Substitutions in a minibinder against a DUF6894 protein

The target is a DUF6894 domain-containing protein from Pseudomonadota: MPLYFFDIYNDETTEDDNGIELADSEAALKRARAEAQNLAAESIREHGHLILDHRIVVRDGNGATIGEVRFDEAVEVRQSGGKSEPRRS

The starting binder is a helical protein of 92 residues: MNLKQVKQKAKNLLYIARIHVADSDISGKEFLRQAEKIYNQSMEAVKKGDISEKHKKKFKKIVRKMIEGFVASGGRNADKLVDLFIRLIRKV

Co-folded model of the target and the binder:
């Protein structure tokens, strides 16, 4: 199984030196998204804020970046609409 | 690194460990290995940090207690241990 690394970019950049074997890149990005949601929730609880460009970057075993999950991608922020509000495209 | 940066680095190392053990029941041995790496990397950050000896001592004690908790639970309580660590280092 391929090796994937999860680097955290927030107030202190922290690289994953160990990595973990996962089935594919979609499995790796799914884990990164789940953790980004955890971090977003903790930031709100701890500080009452959310810094939208904080992110987790996924690298493969060759060092190539295969994707990233930013807080603004991990969390959906919506306004509730009235019952007569048009549907958005 | 100042105290705020050392705290964030230690939290980030825990977050990475949580990513690695997600959906896995190999948490005993692998989680212990991740905890040992967290301890070593956190101690390196403390060693290089411009922080007081009082804060270094508190930080080392909290990190050691976290590792003992991971070992005792076999990694089953990773989310709770991360939450506890965050609360304890906030007070440093």
């Amino acid at each position: 199984m391929p090796l994937y690394f999860f680097d955290i970019y927030n107030d202190e950049t922290t690289e994953d030196d160990n990595g973990i074997e996962l089935a594919d890149s979609e499995a790796a990005l799914k884990r990164a998204r789940a953790e980004a949601q955890n971090l977003a929730a903790e930031s709100i609880r701890e500080h009452g804020h959310l810094i939208l460009d904080h992110r987790i970057v996924v690298r493969d075993g060759n060092g190539a970046t295969i994707g990233e999950v930013r807080f603004d991608e991990a969390v959906e922020v919506r306004q509730s609409g009235g019952k007569s509000e048009p549907r958005r495209s | 690194m100042n105290l705020k940066q050392v705290k964030q680095k230690a939290k980030n190392l825990l977050y990475i460990a949580r990513i690695h053990v997600a959906d896995s029941d190999i948490s005993g041995k692998e989680f212990l290995r991740q905890a040992e790496k967290i301890y070593n990397q956190s101690m390196e950050a403390v060693k290089k940090g411009d922080i007081s000896e009082k804060h270094k001592k508190k930080f080392k004690k909290i990190v050691r207690k976290m590792i003992e908790g991971f070992v005792a639970s076999g990694g089953r309580n990773a989310d709770k241990l991360v939450d506890l660590f965050i609360r304890l280092i906030r007070k440093v």

The site on the target combines strand residues such as F6 and I8, a largely polar, acidic stretch from N10 to E21, and a helical face bearing R31, E35, N38, L39, E42 and E46. The binder lays its first helix across this surface, with its second and fourth helices at the margins. All structures and changes in binding described here are computational predictions, with no measurement to confirm them. Each mutant is made from, and compared with, the best design so far, called the baseline, and substitutions always refer to the binder.

The Y15F, G49A, R90N mutant is a better predicted binder and becomes the baseline. Losing the hydroxyl at position 15 removes a hydrogen bond to target E42, but the ring still rests against target I8 and L39 and now also meets E35 and E42. Binder N90 replaces a salt bridge to target E46 with hydrogen bonds to both E42 and E46, and binder K11 takes over from R18 in pairing with target E42. Position 49 lies off the interface. The gain may come from the ring's fit or the rearranged polar contacts, but the substitutions cannot be credited separately.

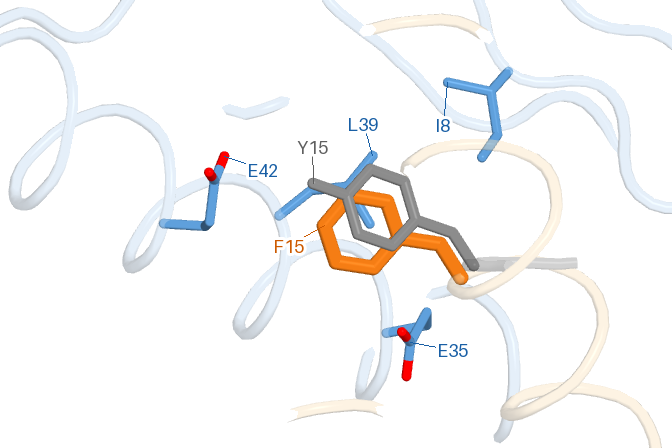
Y15F beside target I8, E35, L39 and E42, with the old side chain gray, the new one orange and target residues blue. Each close-up shows one of several predicted models, with close polar atoms joined by dashes; some don't hold up in repeat predictions, and the text doesn't count them.

Combining I16L, R18Q and I19P gives a far poorer predicted binder. Binder L16 keeps the isoleucine's contacts and adds target F6, but Q18 gives up the salt bridge to target E35. Binder I19 had nestled among target F6, R31, E35 and I56, with its backbone hydrogen-bonded to R31; proline leaves all of these for target I20. It also lacks an amide hydrogen and may distort the first helix.

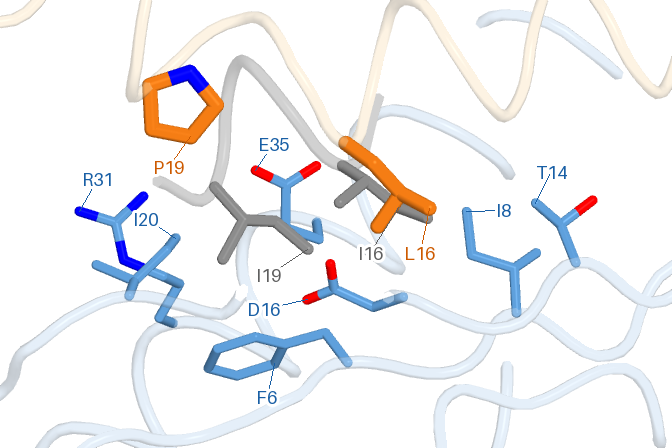
I16L and I19P with target F6, I8, D16, I20, R31 and E35.

The I19E, A22V, Q34H mutant is a poorer predicted binder. Binder E19 occupies much the same place as isoleucine, but loses target I56 and brings a negative charge close to target E35. Binder V22 only grazes target R31, where alanine sat snugly, while H34 gains a hydrogen bond to target N18. A carboxylate in a partly hydrophobic pocket beside another acid is a plausible liability.

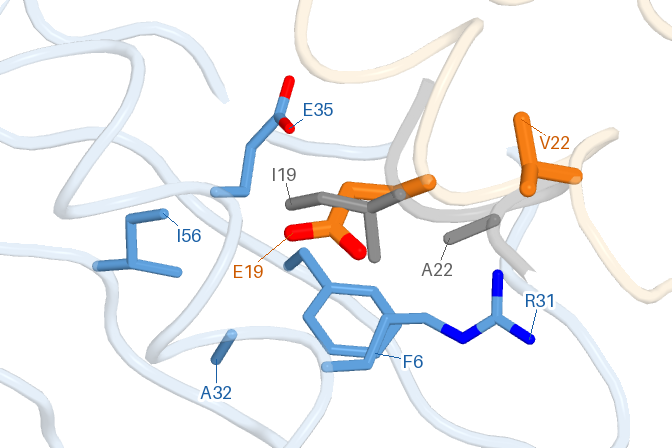
I19E and A22V with target F6, R31, E35 and I56.

With Q8E, F15Y, R18I and I19F, the design is a much poorer predicted binder. Binder E8 hydrogen-bonds to target N10 but approaches the like charge of D11. The restored Y15 holds only target L39, and I18 cannot make the salt bridge to target E35. Binder F19 stays in the pocket, yet the neighboring H20 and A22 lose their contacts with target R31, suggesting that the end of the helix seats less well.

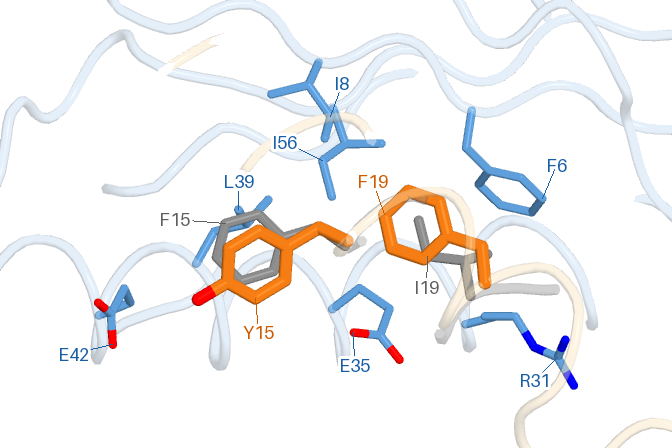
I19F and F15Y with target F6, I8, R31, E35, L39 and E42.

I86V alone leaves predicted binding about the same, and the baseline stays. Valine lies against target E42 as isoleucine does, so this spot on the fourth helix seems to have little use for the extra carbon.

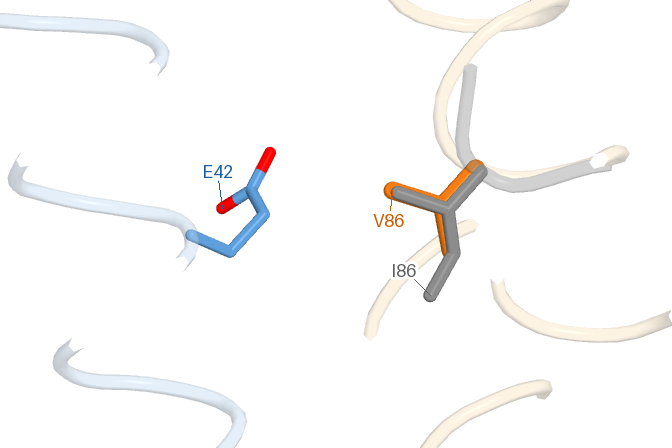
I86V beside target E42.

K80E likewise makes no appreciable difference to predicted binding and is not kept. Neither side chain has a lasting contact with the target, which probably explains why a charge reversal is tolerated even opposite an acidic partner.

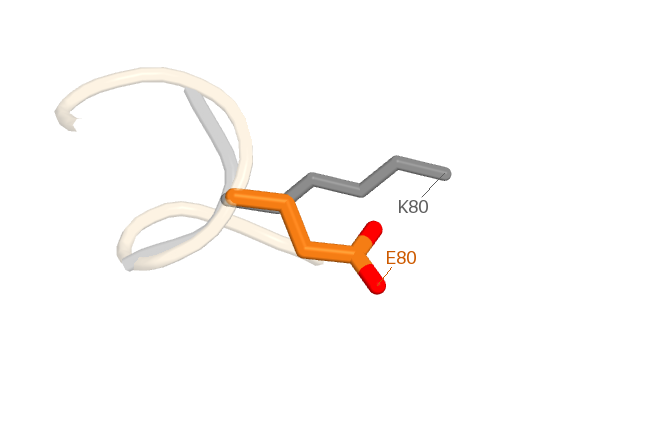
K80E, with no target residue near enough to be drawn.

The K9H, I19Y, S24A, I86L mutant is a far poorer predicted binder. Binder H9 hydrogen-bonds to target T14 but lets go of E12, L86 only brushes target E42 and R45, and position 24 remains out of contact. Binder Y19 keeps target F6, R31 and E35 but loses I56. Along the same helix, F15 leaves target I8 and N12 loses its bond to the target E12 backbone, so the bulky tyrosine may be displacing its neighbors.

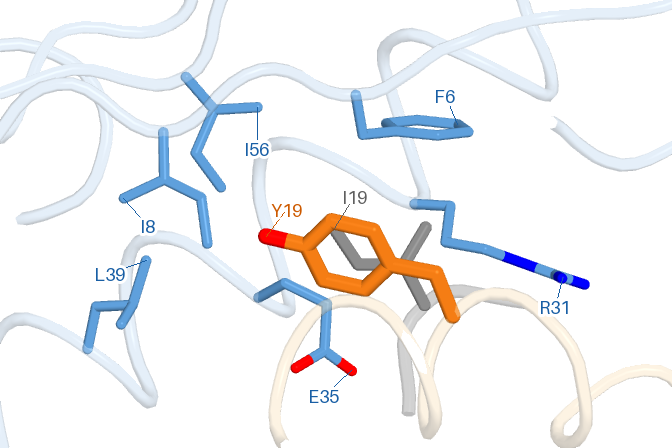
I19Y with target F6, I8, R31, E35, L39 and I56.

K11D, I16L and N90Q together also make a much poorer predicted binder. Binder D11 forfeits the lysine's salt bridge to target E42, and Q90, though only one methylene longer than asparagine, loses the hydrogen bonds to target E42 and E46. Binder L16 again adds target F6. The likeliest cost is the loss of partners for these glutamates, although a contribution from leucine cannot be excluded.

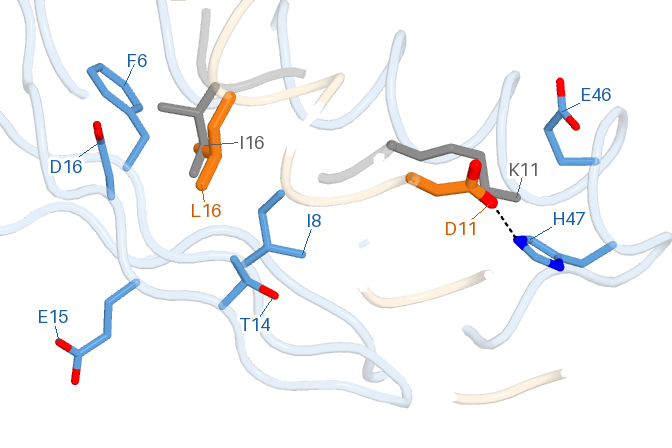
I16L and K11D with target F6, I8, D16, E46 and H47.

The A10L, K37S, M66R, N77G mutant is a better predicted binder, and all four substitutions enter the baseline. Only position 37 meets the target: lysine leaned against target N18, whereas serine hydrogen-bonds to it. Nearby, binder Q34 settles against target N18 and bonds to the G19 backbone. A short polar side chain may suit this loop, but the other substitutions could equally act through the binder's own fold.

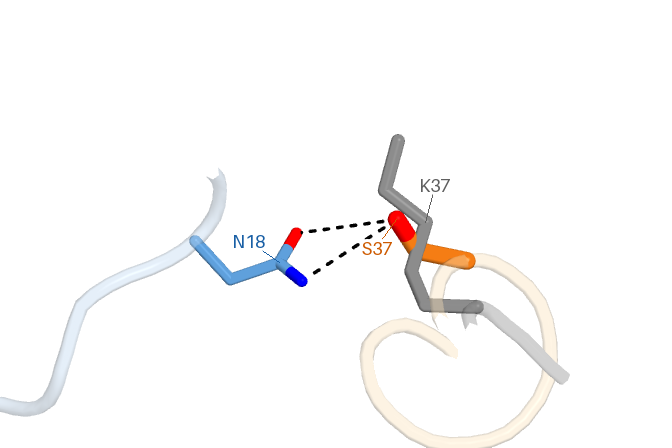
K37S beside target N18.

Introducing N12V, L13D and I86V yields a far poorer predicted binder. Binder N12 had hydrogen-bonded to target N10, T14 and the E12 backbone; valine keeps the packing with I8 and T14 but can make none of those bonds. Binder D13 loses the leucine's contact with target T14, and V86 here drifts from target E42. Since I86V alone was neutral on an earlier baseline, suspicion falls on positions 12 and 13, particularly the lost asparagine network.

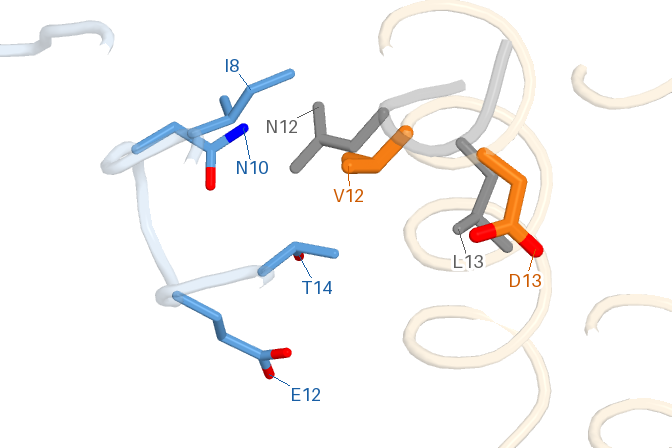
N12V and L13D with target I8, N10, E12 and T14.

With D23G, predicted binding is essentially unchanged, so the aspartate stays. Both residues merely skim target R31, and the carboxylate evidently adds little from this loop position.

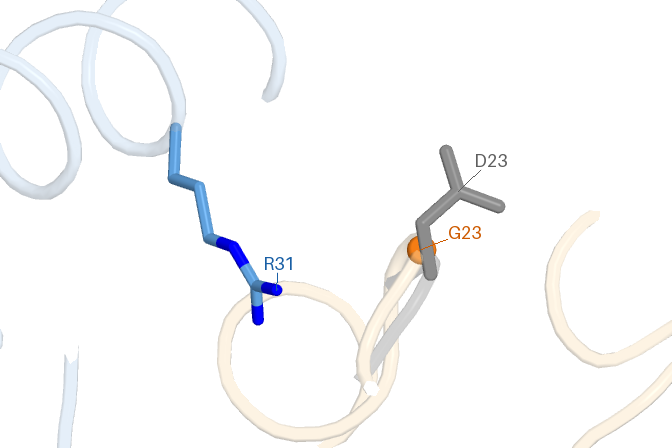
D23G near target R31.

The R18W, V21A, S37T, I38V mutant is a poorer predicted binder. Tryptophan hardly engages target E35 and N38, where arginine had lain against both and formed a salt bridge to E35. Binder A21 and V38 shed faint contacts with target R31 and N18, respectively, while T37 preserves the hydrogen bond to N18. The missing salt bridge is the clearest loss, as it is with glutamine and isoleucine at position 18.

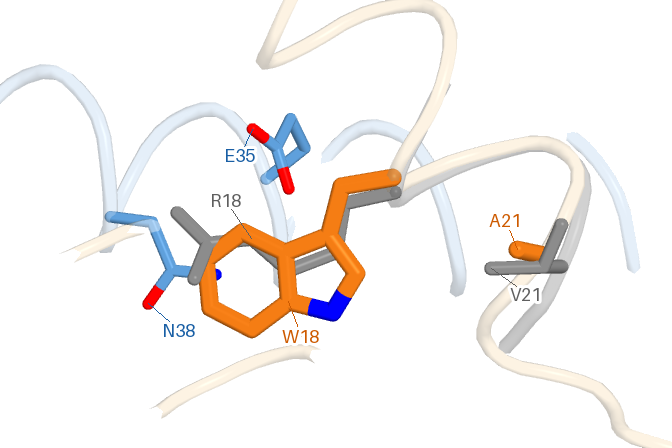
R18W and V21A with target E35 and N38.

F15W is neither a better nor a poorer predicted binder to any clear degree, and phenylalanine is retained. The indole covers the same target residues, I8, E35, L39 and E42. There appears to be room for a larger aromatic ring here, but no reward for it.

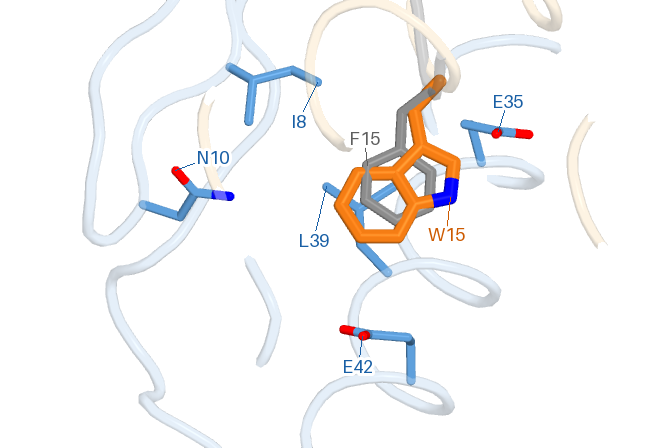
F15W with target I8, N10, E35, L39 and E42.

Q34L on its own gives a better predicted binder and becomes the baseline. Leucine drops the hydrogen bond to the target G19 backbone and only grazes N18, so its own contacts do not explain the gain. Elsewhere, binder D25 forms a salt bridge with target R31, A22 returns to that arginine, and I16 reaches target T14. Leucine may steady the second helix and help seat the preceding loop.

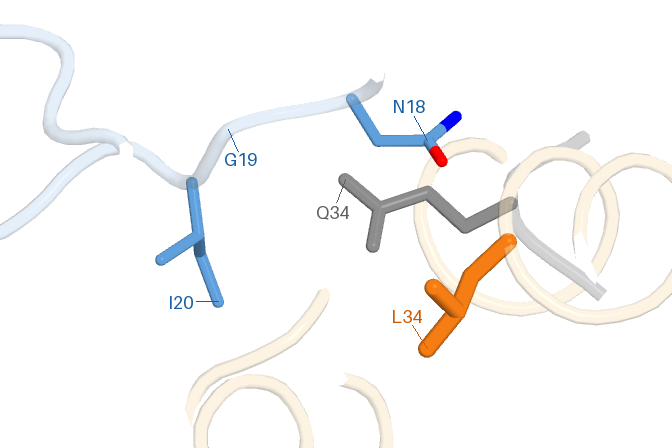
Q34L near target N18, G19 and I20.

The F15R, H20N, D23S, K65R mutant is a much poorer predicted binder. Binder R15 still reaches target I8 and L39 and gains a salt bridge to E42, but binder K11 switches from that glutamate to E46. Binder N20 keeps the hydrogen bond to target D16 and adds one to the I20 backbone, yet loses the histidine's packing along target N18, G19 and I20 and its backbone bond to R31. The D25 salt bridge goes too, while positions 23 and 65 change little. The new polar contacts apparently cannot replace what the two rings provide.

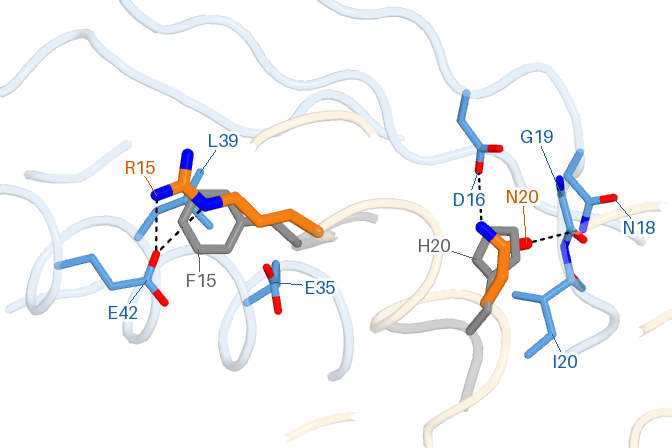
H20N and F15R with target D16, N18, G19, I20, E35, L39 and E42.

I19L, A22P and D25I make a far poorer predicted binder. Binder L19 reproduces the isoleucine's contacts, but P22 loses alanine's backbone hydrogen bond and close fit to target R31, and I25 cannot pair with its charge. Binder H20 also loses its bond to that arginine. This points to a loosened grip on target R31, without showing whether leucine alone would be tolerated.

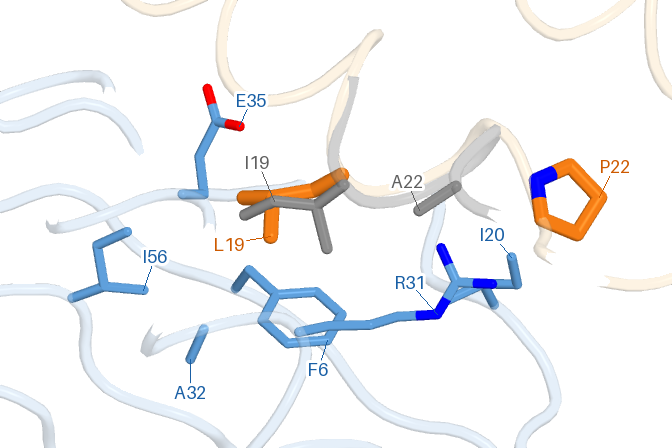
I19L and A22P with target F6, I20, R31, E35 and I56.

The Q8L, F15H, Q41S, N90Y mutant is a poorer predicted binder. Binder H15 hydrogen-bonds to target E35 and E42 but leaves I8, and Y90 rests against target E46 without the asparagine's hydrogen bonds. Binder L8 adds contact with target D11, while S41 remains marginal near target D17. Reduced hydrophobic cover at position 15 and lost bonding at 90 could both contribute.

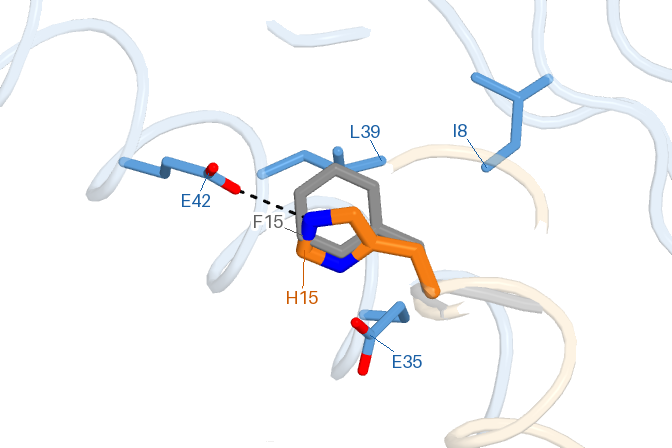
F15H with target I8, E35, L39 and E42.

The best design overall carries A10L, Y15F, Q34L, K37S, G49A, M66R, N77G and R90N. It is a far better predicted binder than the start, and its interface is modelled with confidence.

Its sequence is: MNLKQVKQKLKNLLFIARIHVADSDISGKEFLRLAESIYNQSMEAVKKADISEKHKKKFKKIVRKRIEGFVASGGRGADKLVDLFIRLINKV

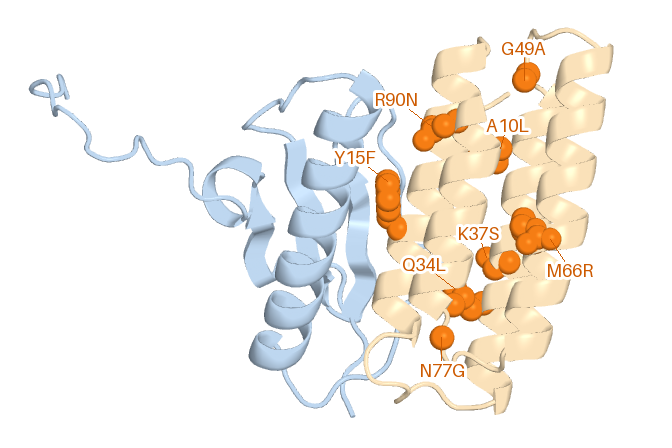
The final complex, with the target pale blue, the binder pale orange and side chains that differ from the start as orange spheres.

Against this target, the predictions favor a first helix with a hydrophobic center and well-matched polar edges, though most preferences are inferred from combined substitutions. At the center, they favor phenylalanine or tryptophan at binder position 15 over target I8 and L39, with isoleucine at 16 and 19 near target I8 and F6. Every replacement at 16 or 19 came in a poorer predicted binder, always alongside other changes.

At the edges, the favored binder residues are N12 bonding to the target's N10 to T14 loop, H20 against target D16 to I20, R18 paired with target E35, and K11 and N90 serving target E42 and, for N90, E46. The binder backbone at 19, 20 and 22, together with D25, holds target R31. On the second helix, leucine at 34 is favored, and a small hydroxyl at 37 can bond to target N18. Positions 23, 80 and 86 tolerate the single substitutions tried. The predictions argue against proline near the end of the first helix, charge or aromatic bulk at 19, new acids facing the target's carboxylates, and trading the rings at 15 and 20 for extra polar contacts.